# Designing a minibinder against a MaoC family dehydratase domain

The target is a MaoC family dehydratase N-terminal domain-containing protein from Streptomyces.

Target sequence: MPRKEIVGYQLPGFSVVVERDPLRFFARTIGDLRPVCHEPAAAHAAGYPDLLVPPTYLFSLEMRRPDAYRALALLGANLRSALHAGETFTYHRQCFAGDRLDFDLKITDYTEKREGKLGLLQRTATVTRLGKPVAELTNVLAVKWDGAA

Its site combines a helical surface, including Phe25, Phe26, Thr29, Ile30, Thr56 and Phe59, with a strand running from His84 to Tyr91. Pro55 lies in a nearby loop.

The starting minibinder has 79 residues: MNFSGRRYYVVVVDYDPDGNRVEASARELTEEEFRRLAFMFGVAEANINGSLYLLVLLPIPADERLSKDELVRLAESLR

Predicted complex (target, then binder):
């Protein structure tokens, strides 16, 4: 089966409610100490409904989906042969703790390098809240194909 | 934290819409913190209203002494 036929594959929808404590932990770990990401009172004083989600956190939420590696399985790839090569985010609006976010993940590109020894699988998640756009997340998985094209 | 022979860092850089660096930080991570973030690969970029945000996870050999500026420049080179 041609591997390029994976392009256009749509994973099942995935939803999550943003929780304060995992958000606080992520923000602290990346060194984002802004009070709006840690203290509800500070967020409210800034006019936010709750803690502000810091940039890049949305990918950690997307990876909570139970089928995060289904596209690899469809390609016949070993999970151990794949690495995340990059993440890009385009934000349209801020989001906060307490928001219910809906993730729609689609395979948007697949290319091969090194005469088929390296596959680059592009996945794009559209993130919405109550049907309104929040962000697009684009991830590239680098897949090493052992001995085969 | 250095029993692995590596030191781990997270580097964050904010840019203005013209591409000038506005703010940069580098924080040393414990191996546990780094492992918890490792599924986020080495490089993340965000476009926020035309401004770039860069986050990079860096494993550095423990015998290398890098300044904040050197860590930031290394992170930017991995874009």
């Amino acid at each position: 089966m041609p591997r390029k036929e994976i392009v256009g594959y749509q994973l099942p929808g995935f939803s999550v409610v943003v929780e304060r404590d995992p958000l606080r932990f992520f923000a602290r770990t990346i060194g984002d100490l802004r009070p709006v990401c840690h203290e509800p009172a500070a967020a409210h004083a800034a006019g936010y409904p709750d803690l502000l989600v810091p940039p890049t956190y949305l990918f950690s939420l997307e990876m909570r989906r139970p089928d995060a590696y289904r596209a690899l399985a469809l390609l016949g790839a070993n999970l151990r042969s794949a690495l995340h090569a990059g993440e890009t985010f385009t934000y349209h609006r801020q989001c906060f703790a307490g928001d219910r976010l809906d993730f729609d993940l689609k395979i948007t590109d697949y290319t091969e390098k090194r005469e088929g020894k390296l596959g680059l699988l592009q996945r794009t998640a559209t993130v919405t809240r109550l049907g309104k756009p929040v962000a697009e997340l684009t991830n590239v998985l680098a897949v090493k194909w052992d001995g085969a094209a | 934290m250095n029993f692995s022979g590596r030191r781990y860092y997270v580097v964050v850089v904010d840019y203005d819409p013209d591409g000038n660096r506005v703010e940069a930080s580098a924080r040393e991570l414990t191996e546990e913190e780094f492992r918890r973030l490792a599924f986020m690969f080495g490089v993340a970029e965000a476009n926020i209203n035309g401004s770039l945000y860069l986050l990079v996870l860096l494993p550095i050999p423990a015998d290398e002494r890098l300044s904040k500026d050197e860590l930031v420049r290394l992170a930017e080179s991995l874009r």

The binder lays its first helix against the target's helical surface and pairs its third strand with the target's strand. All structures and effects on binding described here are computed, not measured.

## N47R

With N47R, the binder is predicted to bind about as tightly as the starting design. Position 47, in the third strand, forms backbone hydrogen bonds with the target's Phe89 and Tyr91, and arginine keeps them. Such bonds use main-chain atoms, which probably explains the tolerance. Asn47 stays.

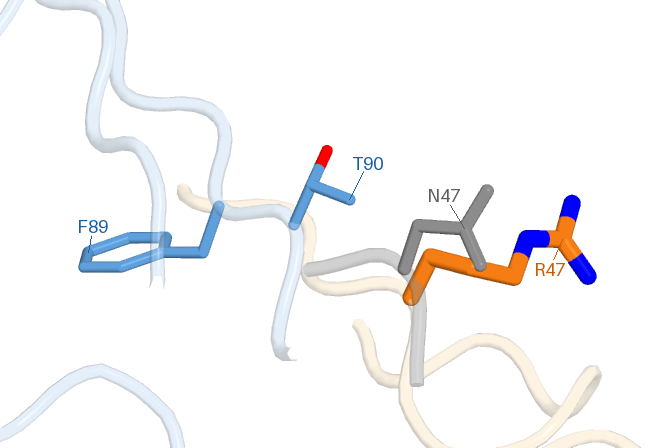
N47R beside the target's Phe89 and Thr90, with the old side chain gray, the new one orange and target residues blue. Dashes in these pictures mark polar contacts in a single prediction; the text goes by what most predictions agree on, which may be fewer bonds.

## I48K

One would expect the I48K variant to bind far more weakly than the starting design. Ile48, next along the strand, rests against the target's Pro55. With lysine, the model finds no reliable placement for the binder, so individual contacts cannot be compared. A charge is plausibly a poor match for proline's nonpolar ring. Ile48 is retained.

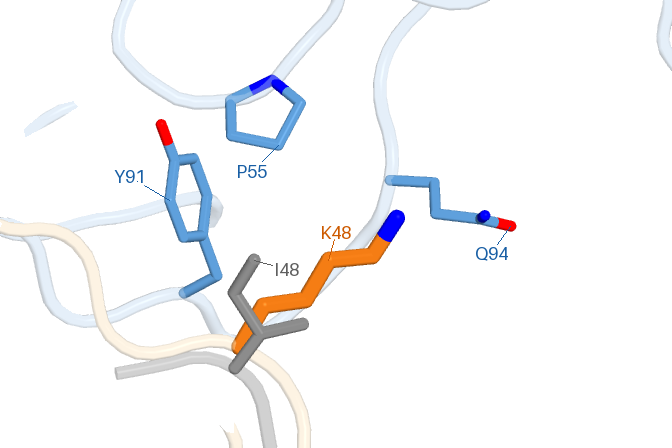
I48K with the target's Pro55, Tyr91 and Gln94.

## R36Y

R36Y gives stronger predicted binding than the starting design. In the binder's first helix, Arg36 touches the target's Phe25, whereas tyrosine also reaches Phe26 and Thr29. An aromatic ring seems to cover this largely nonpolar patch better than a flexible, charged chain. This variant becomes the best design so far.

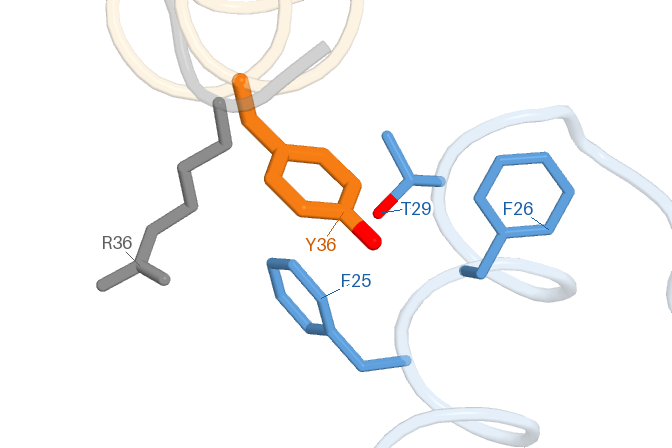
R36Y with the target's Phe25, Phe26 and Thr29.

## V10I + R27L + F41L

For V10I + R27L + F41L, predicted affinity falls far below that of the best design so far. Ile10, in the first strand, preserves valine's contact with the target's Ile30. In the second strand, Leu27 gives up arginine's packing and hydrogen bond with the target's Thr29, and only grazes Gly31.

The binder's loop residue Phe41, which in the R36Y design contacts the target's Phe26, Thr56 and Phe59, retains only Phe26 when it becomes leucine. The losses at either 27 or 41 could matter, and all three changes are discarded.

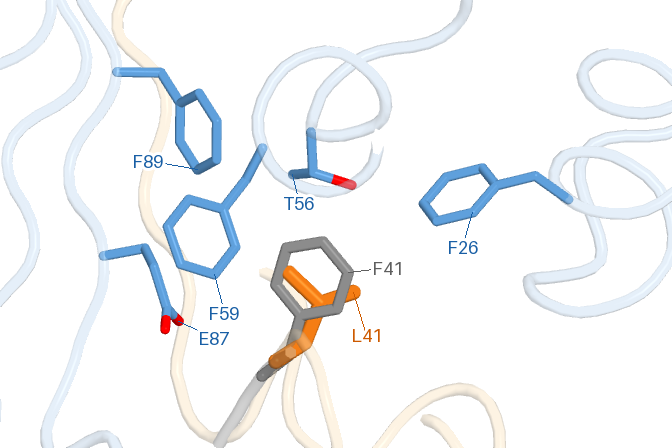
F41L with the target's Phe26, Thr56, Phe59, Glu87 and Phe89.

## L52T

Bearing L52T, the binder is expected to bind with essentially unchanged strength. Neither leucine nor threonine at this fourth-strand position makes a lasting contact with the target, so there is little interface to gain or lose. Leu52 stays.

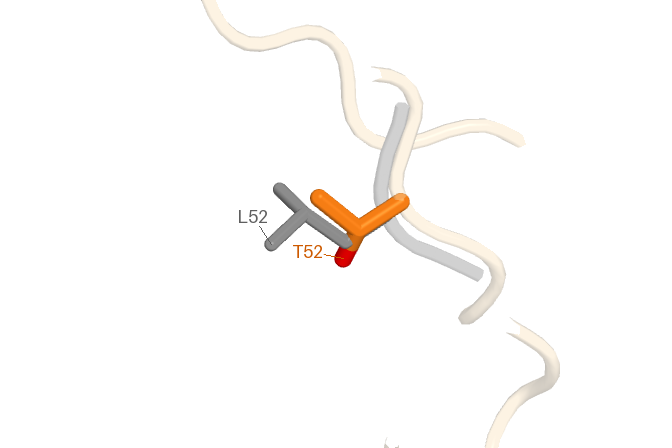
L52T, with no target residue near enough to be drawn.

## R27K + F39G

Introduced together, R27K + F39G improve predicted binding. Lys27 hydrogen-bonds to the backbone of both Arg28 and Thr29 on the target, where arginine bonded to Thr29 and lay against it. Backbone carbonyls are good partners for lysine's amino group.

In the first helix, Gly39 loses phenylalanine's contact with the target's Met63 but keeps the backbone hydrogen bond to His84. The ring is evidently dispensable here, although the gain cannot be assigned to either change alone. Both are carried forward.

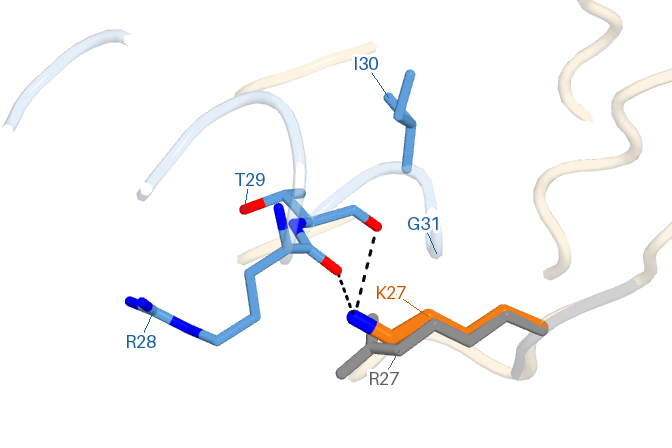
R27K with the target's Arg28, Thr29, Ile30 and Gly31.

## E33G + A44S

With E33G + A44S, the binder is predicted to bind less tightly than the best design so far. Ser44, in the third strand, gains a hydrogen bond to the target's Glu87, which alanine only brushed. In the first helix, however, Gly33 loses most of glutamate's contact with the target's Thr29. The binder's Lys27 also loses its bond to Thr29, while its Glu32 picks up the target's Phe25.

A loosened hold on Thr29, perhaps compounded by glycine's tendency to destabilize helices, may outweigh the new contacts. Neither change is kept.

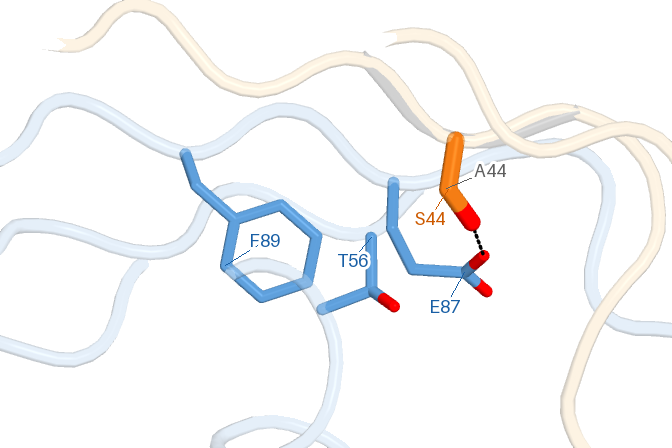
A44S with the target's Thr56, Glu87 and Phe89.

## Y53D

One would expect the Y53D variant to bind much more weakly than the best design so far. Tyr53, in the fourth strand, covers the target's Pro55 and Thr56, while the short, charged aspartate scarcely reaches Pro55. The binder's Phe41 also loses Thr56 and Phe59, and new contacts from its Met40 and Ala44 apparently do not compensate. Uncovering the proline is a likely part of the cost. Tyr53 stays.

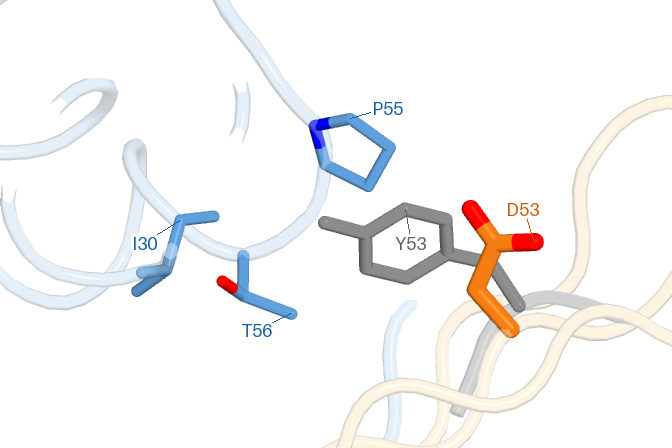
Y53D with the target's Ile30, Pro55 and Thr56.

## V12I + G39S + Y53H

V12I + G39S + Y53H gives stronger predicted binding than the best design so far. In the first strand, the larger Ile12 makes firm contact with the target's Ile30, which valine hardly reached. Ser39 preserves the backbone bond to the target's His84. His53 keeps a ring against Pro55 while releasing Thr56, and the binder's Lys27 now also lies against Thr29.

Better nonpolar coverage of Ile30 is an attractive explanation, but no change is tested alone. All three are carried forward.

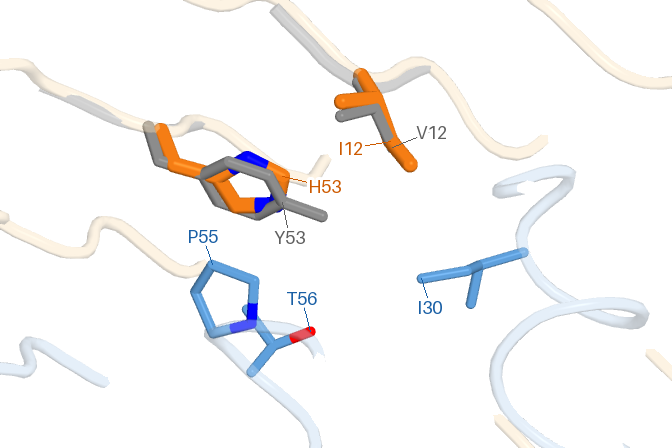
Y53H and V12I with the target's Ile30, Pro55 and Thr56.

## V43D + L55K

For V43D + L55K, predicted affinity decreases relative to the best design so far. Asp43, in the third strand, keeps the backbone pairing with the target's Glu87, though it brings a like charge near that residue. In the fourth strand, Lys55 retains leucine's contact with Thr56 but abandons Ile30.

Elsewhere, the binder's Phe41 trades the target's Thr56 for Tyr57 and Ser60, Ser39 loses its bond to His84, and Met40 leaves Phe59. Either new charge could be unsettling the fit. Both changes are dropped.

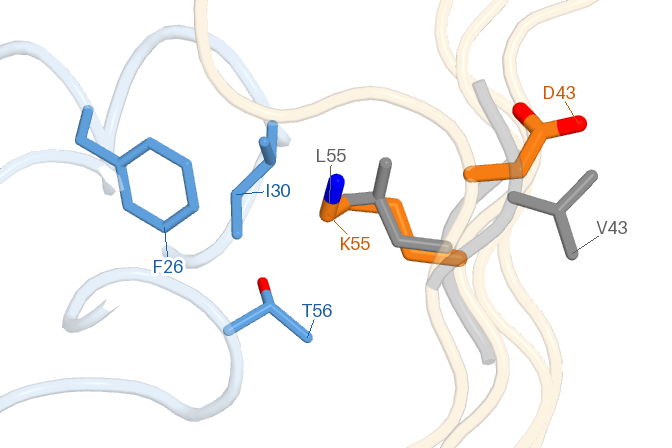
L55K and V43D, shown with the target's Phe26, Ile30 and Thr56.

## L37Q + S39R

Bearing L37Q + S39R, the binder is expected to bind far less strongly. Leu37, in the first helix, nestles among the target's Phe26, Thr29 and Ile30. Glutamine still touches Phe26 and Ile30 and hydrogen-bonds to Thr29, but places a polar amide in mostly nonpolar surroundings.

Arg39 loses the backbone bond to the target's His84. The binder's Lys27 also lets go of Thr29, and its Tyr36 of Phe26. The added hydrogen bond seems poor payment for these losses, and neither change is kept.

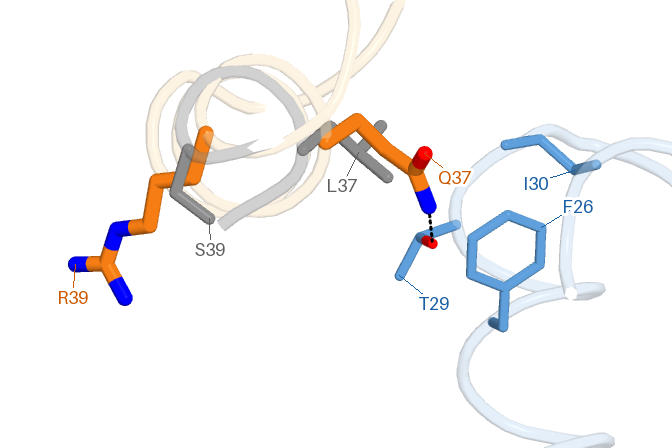
L37Q and S39R, shown with the target's Phe26, Thr29 and Ile30.

## A46Y + H53Y

Introduced together, A46Y + H53Y are a large setback for predicted binding. Ala46, in the third strand, fits against the target's Phe89 and Tyr91, but tyrosine contacts only Phe89. Tyr53 regains Thr56 alongside Pro55.

Because earlier leading designs carried Tyr53, suspicion falls mainly on position 46, where a bulky ring may not fit. That remains an inference, and both changes are discarded.

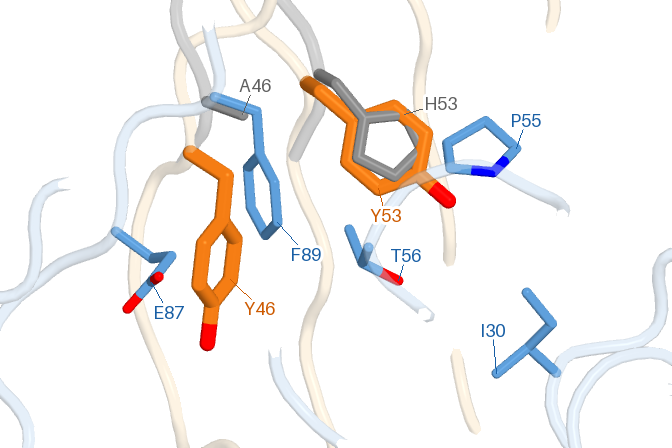
A46Y and H53Y with the target's Ile30, Pro55, Thr56, Glu87 and Phe89, the old binder overlaid on the new pose.

## M40V

With M40V, the binder is predicted to bind less tightly. Met40, in the first helix, contacts the target's Phe59 and Ser60, while valine contacts Phe59 and Met63. This exchange does not clearly explain the decline. Methionine's flexible chain may fit more snugly, and branched valine is less favorable in a helix. Met40 stays.

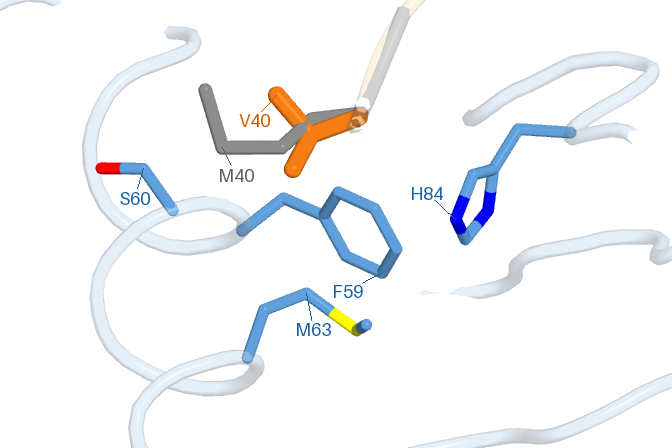
M40V with the target's Phe59, Ser60, Met63 and His84.

## L55Y

One would expect the L55Y variant to bind far more weakly than the best design so far. Tyrosine keeps leucine's contacts with the target's Ile30 and Thr56 and adds Pro55. Yet the binder's Phe41 loses Thr56 and Phe59, and its Lys27 no longer lies against Thr29. The larger ring may wedge the surfaces out of their previous fit, despite new contacts from the binder's Met40 and Ala44. Leu55 is retained.

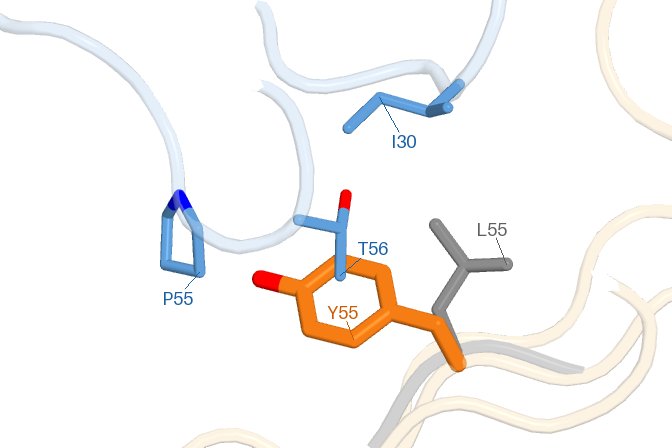
L55Y with the target's Ile30, Pro55 and Thr56.

## A44G + E45R + H53F

A44G + E45R + H53F gives much weaker predicted binding than the best design so far. In the third strand, Gly44 loses alanine's light contacts with the target's Thr56 and Phe89, while Arg45 preserves backbone pairing with Glu87 and Phe89. Phe53 covers Pro55 and Thr56, as tyrosine did.

The binder's Phe41 shifts from the target's Phe59 to Phe89, and its Lys27 loses packing with Thr29. Glycine may loosen the strand, but the contacts identify no single cause. None of the changes is kept.

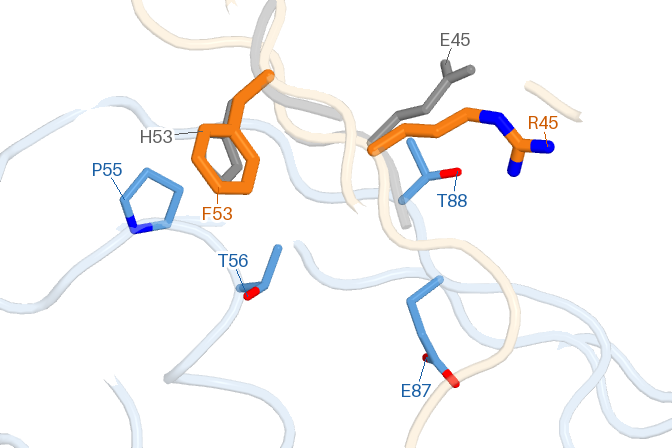
E45R and H53F with the target's Pro55, Thr56, Glu87 and Thr88.

## E45K + H53N + L55R

For E45K + H53N + L55R, predicted affinity drops sharply relative to the best design so far. Lys45 maintains the strand pairing, and Asn53 still meets the target's Pro55. Arg55, like lysine before it, keeps Thr56 but loses Ile30. The binder's Met40 also leaves Phe59, and its Phe41 leaves Thr56. This is consistent with a need for leucine's shape and nonpolar character at 55, though the other changes may contribute. All three are dropped.

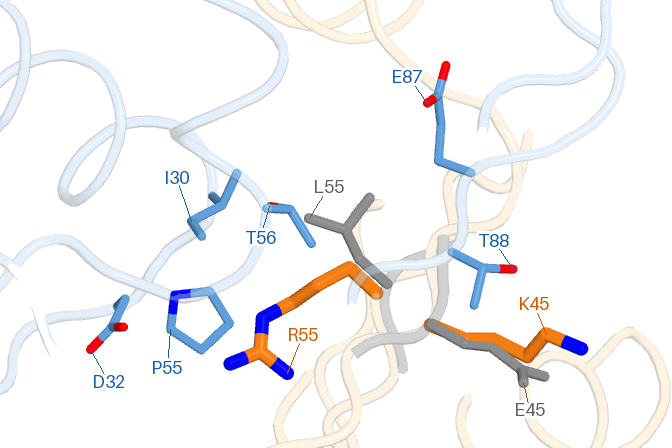
E45K and L55R with the target's Ile30, Asp32, Pro55, Thr56, Glu87 and Thr88.

## What the target wants from a binder

The best design overall carries V12I + R27K + R36Y + F39S + Y53H. It is predicted to bind far better than the starting design, with a confidently modelled interface.

Final sequence: MNFSGRRYYVVIVDYDPDGNRVEASAKELTEEEFRYLASMFGVAEANINGSLHLLVLLPIPADERLSKDELVRLAESLR

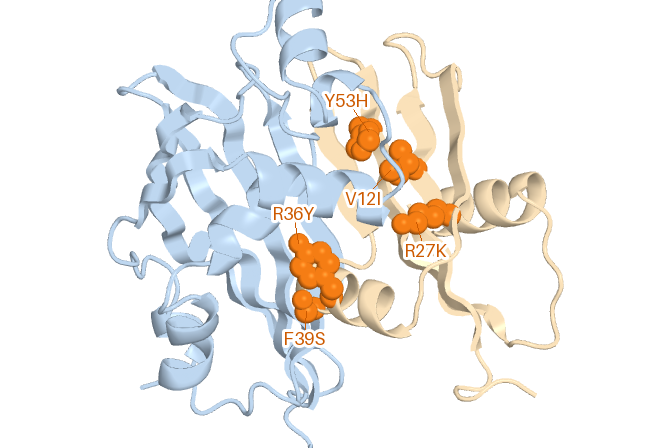
The final complex, with the target pale blue, the binder pale orange and side chains that differ from the start as orange spheres.

The predictions favor close nonpolar coverage of the target's helical surface. The binder's Tyr36 covers Phe25 and Phe26, Leu37 and Phe41 adjoin Phe26, and Met40 and Phe41 meet Phe59. Its aliphatic Val10, Ile12, Leu37 and Leu55 surround the target's Ile30, while Ile48 and a ring at 53 cover Pro55.

The favored polar contacts involve backbone atoms. The binder's Lys27 bonds to the main chain of the target's Arg28 and Thr29, and the backbone of the small Ser39 bonds to His84. Binder positions 43, 45 and 47 pair with the target's Glu87, Phe89 and Tyr91, with a small alanine at 46. Positions 47 and 52 tolerate the alternatives tried.

The predictions argue against lysine at 48, aspartate at 53, valine at 40 and tyrosine at 55. Less directly, from combined changes, they disfavor charge at 55, polarity at 37 and bulk at 46. They give little reason to add a hydrogen bond or a larger side chain if the surrounding contacts suffer for it.